# Mutations in a minibinder against Mycoplasma ribosomal protein L21

The target is the 50S ribosomal protein L21 from Mycoplasma.

Target sequence: MSKKEASTPNLCFEIKNKQYLCKVGDQLISDFFSDSKEGDELAFQNVLLWEDKVGNPYIPKLEVKCKVVKHIKNKKLHIIHIISQKRHRKRMGFRAKHTLLEVSEVKKLS

Starting binder sequence: SSEEDEDFLSTAEAIRVLRRRLREARARLRELERAGGGEGAREEIEQYRMKIAMLERTLARYERRLAAEQQ

Predicted complex (target, then binder):
Amino acid sequence: MSKKEASTPNLCFEIKNKQYLCKVGDQLISDFFSDSKEGDELAFQNVLLWEDKVGNPYIPKLEVKCKVVKHIKNKKLHIIHIISQKRHRKRMGFRAKHTLLEVSEVKKLS
Amino acid sequence: SSEEDEDFLSTAEAIRVLRRRLREARARLRELERAGGGEGAREEIEQYRMKIAMLERTLARYERRLAAEQQ
């Protein structure tokens, strides 16, 4: 049984040291981009995989363009993690703002 | 081929990189599964499973390409 071809990722790139697997047109939830607004275009060059191309660590002269769709407020989940102090001691719940991005294109740089 | 091919890894180099990344991703997945955990860990586990599948498909294509180049 084949997977849905439309959902099969062919792009792996990094935003703020986190890796994202997707296709052009996908939406991603990233860490917050405080200096950006809805409609802004962001560009990322840390591309590890694009279609059949592989980087070591990154594919040279390649850029992923993303459009800021909106900023997202966090849900409150932090109390349960405090019960198991050995796993998470960070205050991530207080800083869980996110930015919804749409991958608009992968562009070759000259 | 084209100038774009000069900027990329050779088939053999790409295979070595893909195999290393697979080892690393599989090791990380085992660590996450062993640790167990909450909703955040489940999402990260799924992301690594998807990454491993993507790397396996890419590696299979490169291995086929290498075999063709040796003919």
């Amino acid at each position: 049984m084949s997977k849905k071809e439309a959902s099969t990722p062919n792009l792996c790139f990094e935003i703020k040291n986190k890796q994202y697997l997707c296709k052009v047109g996908d939406q991603l939830i990233s860490d917050f981009f405080s200096d950006s607004k809805e409609g802004d275009e962001l560009a990322f060059q840390n591309v590890l995989l694009w279609e059949d191309k592989v980087g070591n660590p990154y594919i040279p002269k390649l850029e992923v363009k993303c459009k800021v769709v909106k900023h997202i407020k966090n849900k409150k989940l932090h109390i349960i993690h405090i019960i198991s102090q050995k796993r998470h001691r960070k205050r991530m719940g207080f800083r869980a703002k996110h930015t919804l991005l749409e991958v608009s294109e992968v562009k070759k740089l000259s | 081929s084209s100038e774009e091919d000069e900027d990329f890894l050779s088939t053999a180099e790409a295979i070595r990189v893909l195999r290393r990344r697979l080892r690393e991703a599989r090791a990380r997945l085992r660590e996450l599964e062993r640790a167990g955990g909450g909703e955040g860990a489940r999402e990260e586990i799924e992301q690594y499973r998807m990454k491993i599948a993507m790397l396996e498909r890419t590696l299979a294509r490169y291995e086929r390409r290498l075999a063709a180049e040796q003919q």

All structures and outcomes here are computed predictions, and none has been confirmed by experiment.

## R21M

There is reason to expect that R21M makes binding weaker than in the starting design, which serves as the initial reference. Binder Arg21, in helix 1, hydrogen bonds to the backbone of target Leu48, Gly55 and Pro57 and rests against Leu48. With methionine, the binder cannot be placed reliably on the target. Methionine is long and flexible but cannot donate side-chain hydrogen bonds, which probably accounts for the loss.

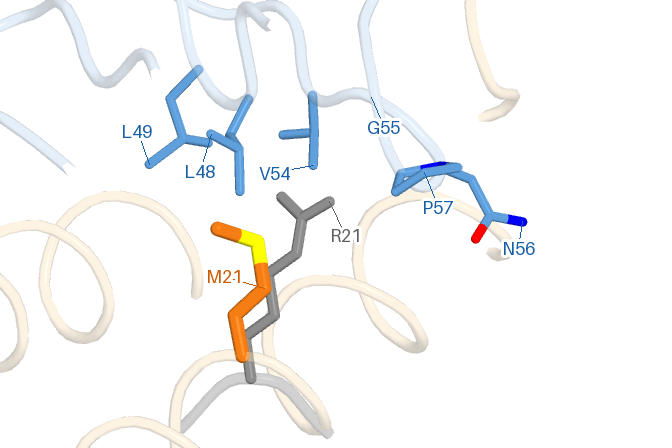
R21M, with the old side chain in gray, the new one in orange, and target residues including Leu48, Gly55 and Pro57 in blue. Each close-up shows one of several predicted models, with close polar atoms joined by dashes; a bond that most other predictions lack is treated as absent in the text.

## G36W+K51Y

The expectation is that G36W+K51Y leaves binding about unchanged. Binder position 36 lies in a loop and makes no lasting target contact as either residue. In helix 2, Lys51 hydrogen bonds to target Gln19 and lies against Leu21, whereas Tyr51 rests against both of these and Cys12. The ring's broader packing may offset the lost hydrogen bond. Elsewhere, binder Arg61 gains a salt bridge to target Asp52, and binder Met54 leaves target Pro9. Neither mutation is kept.

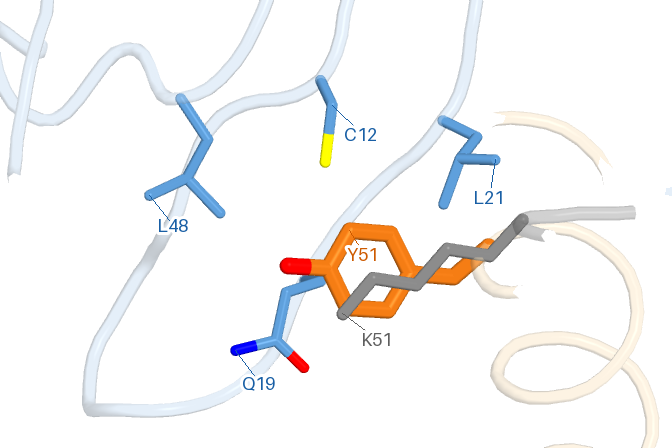
K51Y, shown with target Cys12, Gln19, Leu21 and Leu48.

## R57G

When R57G is put into the binder, predicted affinity holds. Arg57, in helix 2, only grazes target Thr8 and Pro9, and glycine makes no persistent contact, so there is apparently little to lose. The hydrogen bond from binder Arg20 to target Asn56 also disappears without evident cost. The starting design remains the reference.

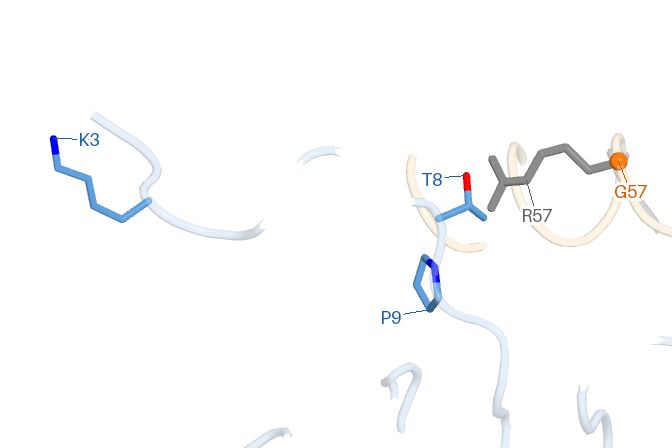
R57G, shown with target Lys3, Thr8 and Pro9.

## S2W

Compared with the reference, S2W produces tighter predicted binding. Ser2, in the binder's N-terminal loop, has no stable hold on the target, while Trp2 lies against target Lys53 and Lys108. A broad indole ring suits the long aliphatic stems of lysines and plausibly anchors the loop. Binder Arg61 also gains a salt bridge to target Asp52, although the same bridge accompanies no net gain in G36W+K51Y. The S2W variant becomes the reference.

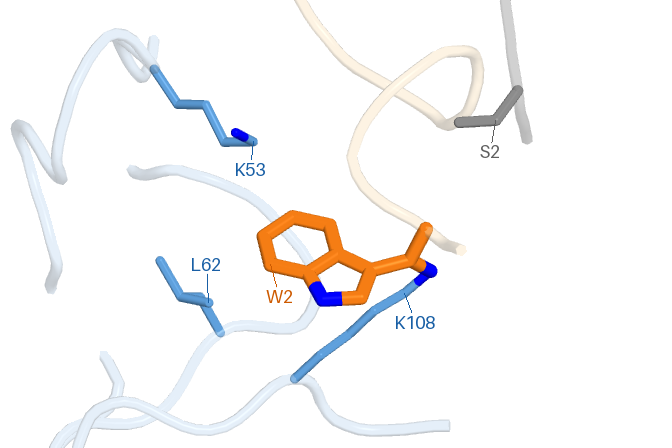
S2W, with the old binder overlaid on the new pose beside target Lys53, Leu62 and Lys108.

## R21Y on the S2W background

For the binder carrying R21Y, the modelled association is disfavored relative to the reference. Tyr21 keeps a hydrogen bond to the backbone of target Gly55 and leans on Val54, but lacks arginine's bonds to Leu48 and Pro57. Binder Ala14 and Val17 also lose contact with target Val54. A hydroxyl probably cannot replace the spread of donors on a guanidinium group, and Arg21 stays in the reference.

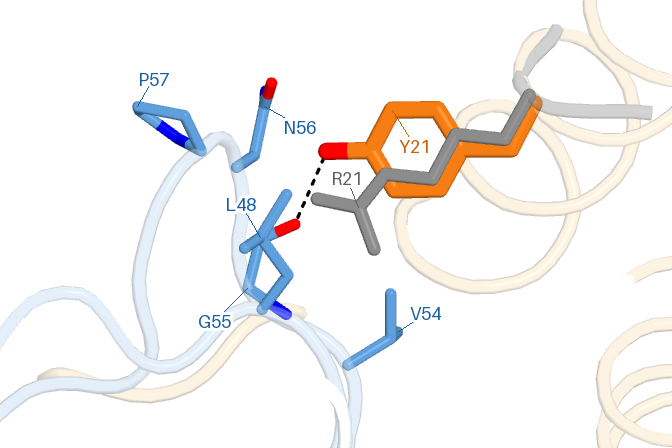
R21Y, shown with target Leu48, Val54, Gly55 and Pro57.

## R21N+E44Y

R21N+E44Y is predicted to weaken binding greatly. The variant has no dependable placement on the target, so its contacts cannot be described. In the reference, Glu44 in helix 2 has no regular target partner, while Arg21 bonds to the target backbone. Asparagine may be too short to reach those backbone groups, though the two mutations are not tested separately. Both are dropped.

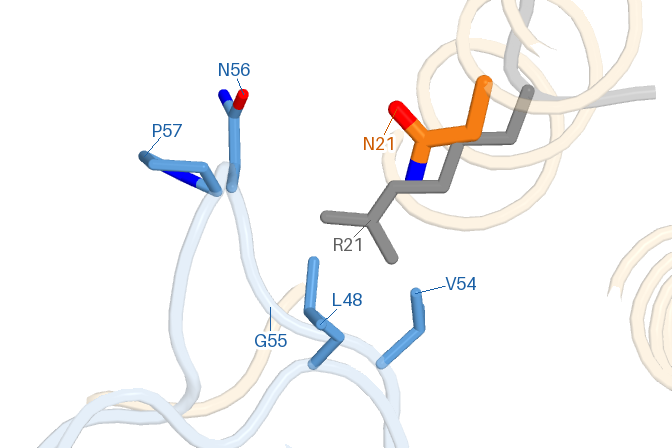
R21N, shown with target Leu48, Gly55 and Pro57.

## Y62K

There is reason to expect that Y62K makes binding stronger. Tyr62, in helix 2, contacts target Asp52 and Val54 and hydrogen bonds to the Asp52 backbone. Lys62 preserves the interactions with Asp52 and gives up Val54. A positive charge may suit the acidic neighborhood of target Glu51 and Asp52, although Lys62 forms no modelled salt bridge. Binder Asp7 also gains packing against target Lys61, while binder Lys51 leaves target Leu21. The reference is now S2W+Y62K.

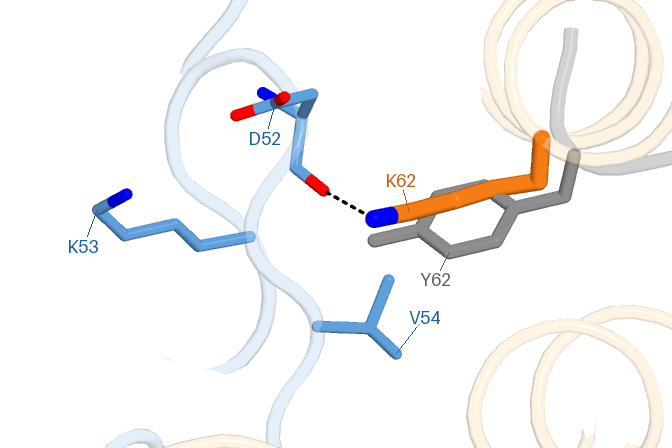
Y62K, shown with target Asp52, Lys53 and Val54.

## R21Y on the S2W+Y62K background

The expectation is that R21Y weakens binding here too. Tyr21 again trades arginine's backbone network for a bond to target Gly55 and contact with Val54, which binder Ala14 and Val17 no longer reach. Binder Asp5 gains a salt bridge to target Lys53, and binder Phe8 and Lys51 meet target Pro60 and Leu21, respectively. These additions apparently do not compensate, and the reference stands.

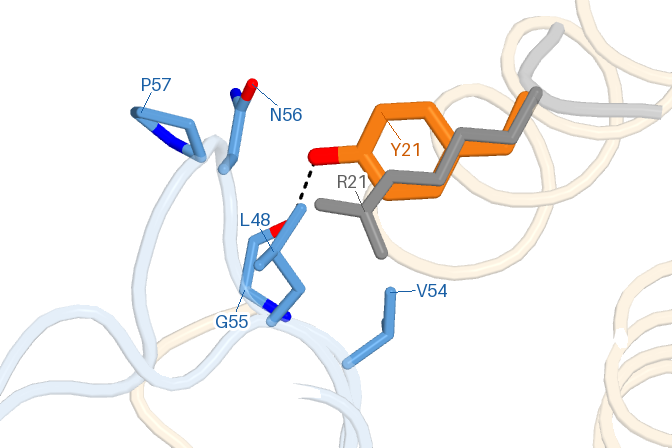
R21Y, shown with target Leu48 and the stretch from Val54 to Pro57.

## L9I+R21N

When L9I+R21N is put into the binder, predicted affinity falls sharply. Leu9, in the N-terminal loop, sits against target Val54 and Asn56, but Ile9 only brushes Val54. Asn21 likewise just skims Val54 and makes none of arginine's backbone bonds. Binder Asp7 separates from target Lys61 and binder Phe8 from target Lys53, despite added packing by helix 2 against target Leu21 and Leu49. Both variants containing Asn21 fare very poorly, which points toward that residue, but L9I may contribute. Neither mutation is kept.

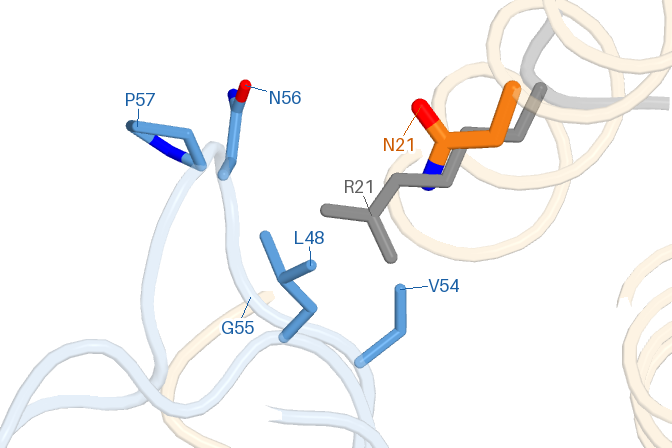
R21N, shown with target Leu48, Val54, Gly55 and Asn56.

## E6P+R21Y

Compared with the reference, E6P+R21Y produces tighter predicted binding. Neither Glu6 nor Pro6, in the N-terminal loop, holds a target contact. Tyr21 engages target Val54 and Gly55 as before, with the same losses at binder Ala14 and Val17. The loop's contacts shift, however: Trp2 gains packing against target Lys53 and a hydrogen bond to the Lys61 backbone, and binder Asp5 takes over from Asp7 in packing against that lysine.

Because R21Y alone is unfavorable on the same reference, the gain can be traced to E6P. Proline restricts the backbone and may hold the loop in a shape that suits the target. Both mutations join the reference.

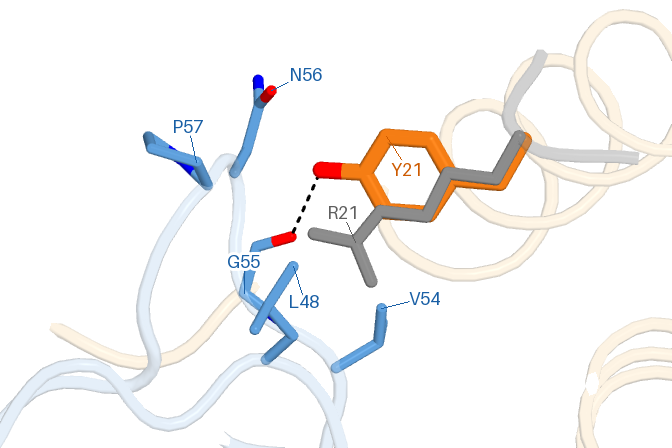
R21Y, shown with target Leu48, Val54, Gly55, Asn56 and Pro57.

## D7E

For the binder carrying D7E, the computed association is disfavored relative to the reference. Asp7, in the N-terminal loop, lies against target Pro60 and forms a salt bridge with Lys61. Glu7 keeps the bridge but shifts its packing to Lys61, and binder Trp2 loses its bond to that residue's backbone. Since the charge is conserved, the extra methylene probably disturbs the loop's fit. New contacts from binder Val17 to target Val54 and binder Thr58 to target Asp52 do not make up for it, and Asp7 is retained.

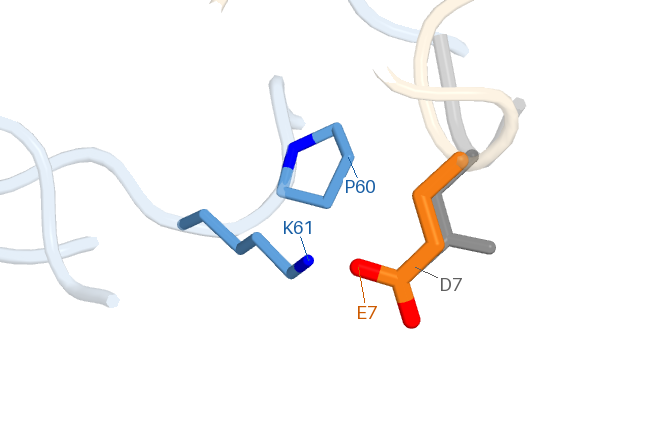
D7E, shown with target Pro60 and Lys61.

## W2P

W2P is predicted to weaken binding. In the reference, Trp2 nestles among target Trp50, Lys53, Lys61, Leu62 and Lys108 and bonds to the Lys61 backbone. Pro2 maintains none of this. Binder Asp5 switches its salt bridge from target Lys61 to Lys108, and binder Phe8 leaves target Pro60. The result supports the view that the large ring anchors the loop, and Trp2 stays.

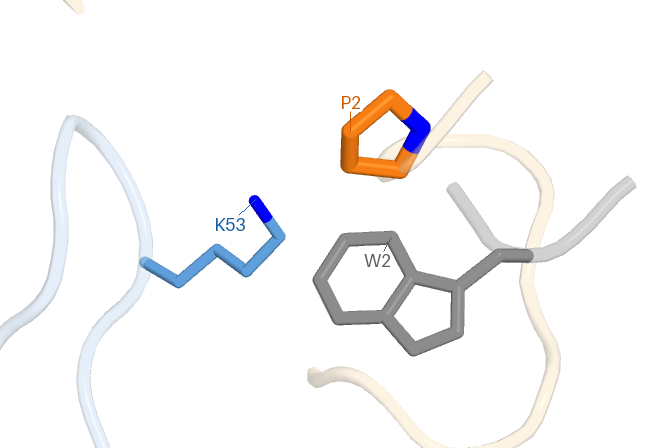
W2P, with the old binder overlaid on the new pose beside target Lys53.

## F8V+R20P

There is reason to expect that F8V+R20P makes binding much weaker. In the reference, loop residue Phe8 covers target Lys53, Ile59 and Pro60, and Arg20 in helix 1 hydrogen bonds to target Asn56. The variant yields no trustworthy bound structure. Valine may be too small for this patch, and proline may distort the helix, but their shares cannot be separated. The reference is unchanged.

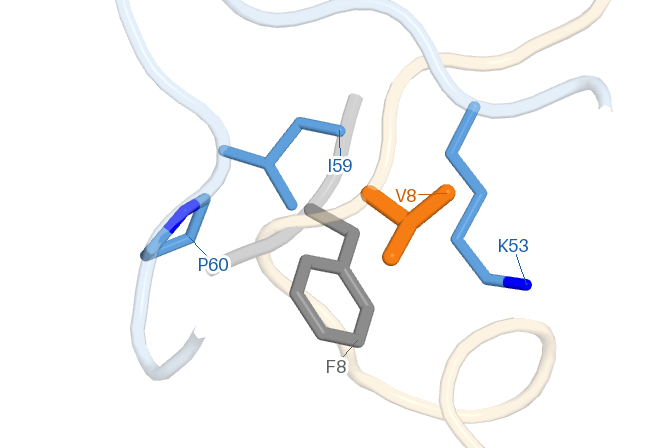
F8V, shown with target Lys53, Ile59 and Pro60.

## Y21E

The expectation is that Y21E weakens binding. Tyr21 rests against target Val54 and bonds to the Gly55 backbone, whereas Glu21 finds no lasting partner. Binder Trp2 also loses its bond to the backbone of target Lys61. A carboxylate is probably a poor match for a nonpolar side chain and backbone carbonyls, so this loss fits the other results at position 21. Tyr21 is retained.

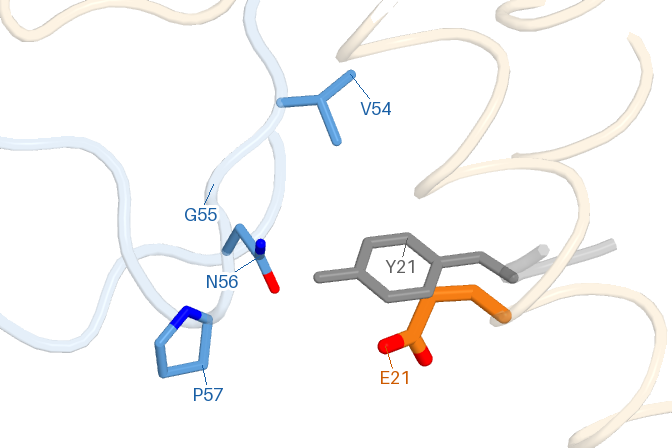
Y21E, shown with target Val54, Gly55, Asn56 and Pro57.

## D5N

When D5N is put into the binder, predicted affinity falls steeply. Asp5, in the N-terminal loop, lies against target Lys61 and forms a salt bridge with it, while Asn5 makes only glancing contact. Binder Trp2 loses its bond to the Lys61 backbone, and binder Phe8 comes away from target Lys53 and Ile59. Asparagine is nearly the same size as aspartate, suggesting that the charge helps seat the whole loop. The mutation is dropped.

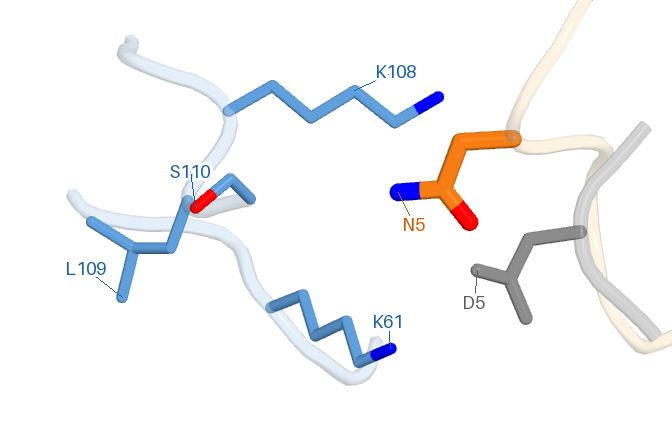
D5N, shown with target Lys61, Lys108, Leu109 and Ser110.

## D5L

Compared with the reference, D5L produces looser predicted binding. Leu5 gives up the salt bridge to target Lys61, settling against Lys53, Leu62 and Lys108 and bonding to Lys53 through its own backbone. Binder Trp2 loses its Lys53 contact and its bond to the Lys61 backbone, while binder Asp7 leaves target Pro60 and gains a salt bridge to Lys53. Leucine's substitute contacts may explain why the penalty is smaller than with asparagine. Asp5 is retained.

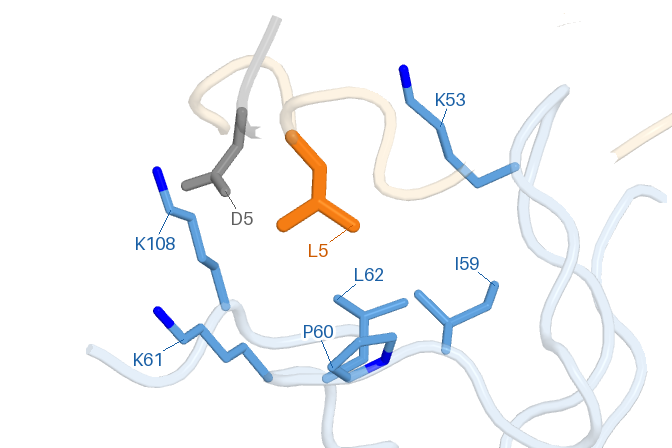
D5L, with the old binder overlaid on the new pose beside target Lys53, Lys61, Leu62 and Lys108.

## S2W+E6P+R21Y+Y62K

The best design overall carries S2W+E6P+R21Y+Y62K. Its interface is modelled with confidence, and its predicted binding is far better than that of the starting design.

Final binder sequence: SWEEDPDFLSTAEAIRVLRRYLREARARLRELERAGGGEGAREEIEQYRMKIAMLERTLARKERRLAAEQQ

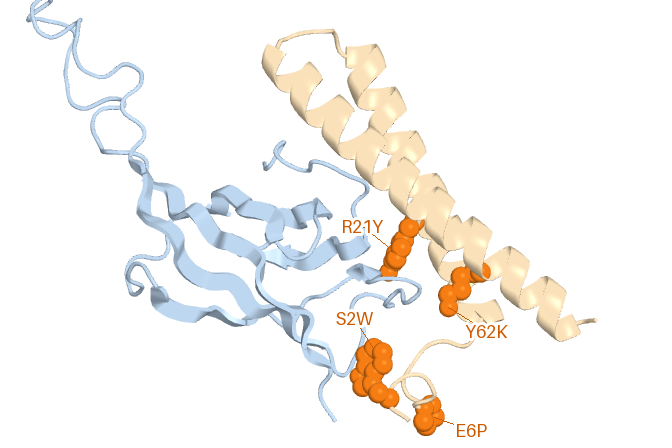
The final complex, with the target in pale blue, the binder in pale orange, and side chains that differ from the start as orange spheres.

The predictions favor an N-terminal binder loop fitted closely around target Lys53 and Lys61. This calls for a large aromatic residue at position 2, aspartates at 5 and 7 to pair with Lys61, and proline at 6, which helps without contacting the target. Binder Phe8 covers target Ile59 and Pro60, though its contribution is not isolated.

In helix 1, position 21 appears to need a long hydrogen-bond donor that reaches the target backbone near Gly55. Arginine outperforms tyrosine in both direct comparisons and is untested alongside Pro6, so Tyr21 is not shown to be the better choice. In helix 2, lysine is favored over tyrosine at 62, beside target Asp52, while positions 51 and 57 tolerate the mutations tried. Binder Leu9 and Leu18 supply nonpolar contact with target Val54, as binder Met54 and Leu55 do with target Leu49, but none is varied alone.

The predictions disfavor removing the ring at binder position 2, neutralizing Asp5, lengthening Asp7, and placing methionine, glutamate or probably asparagine at 21. They also argue against combining a smaller residue at 8 with a proline in helix 1.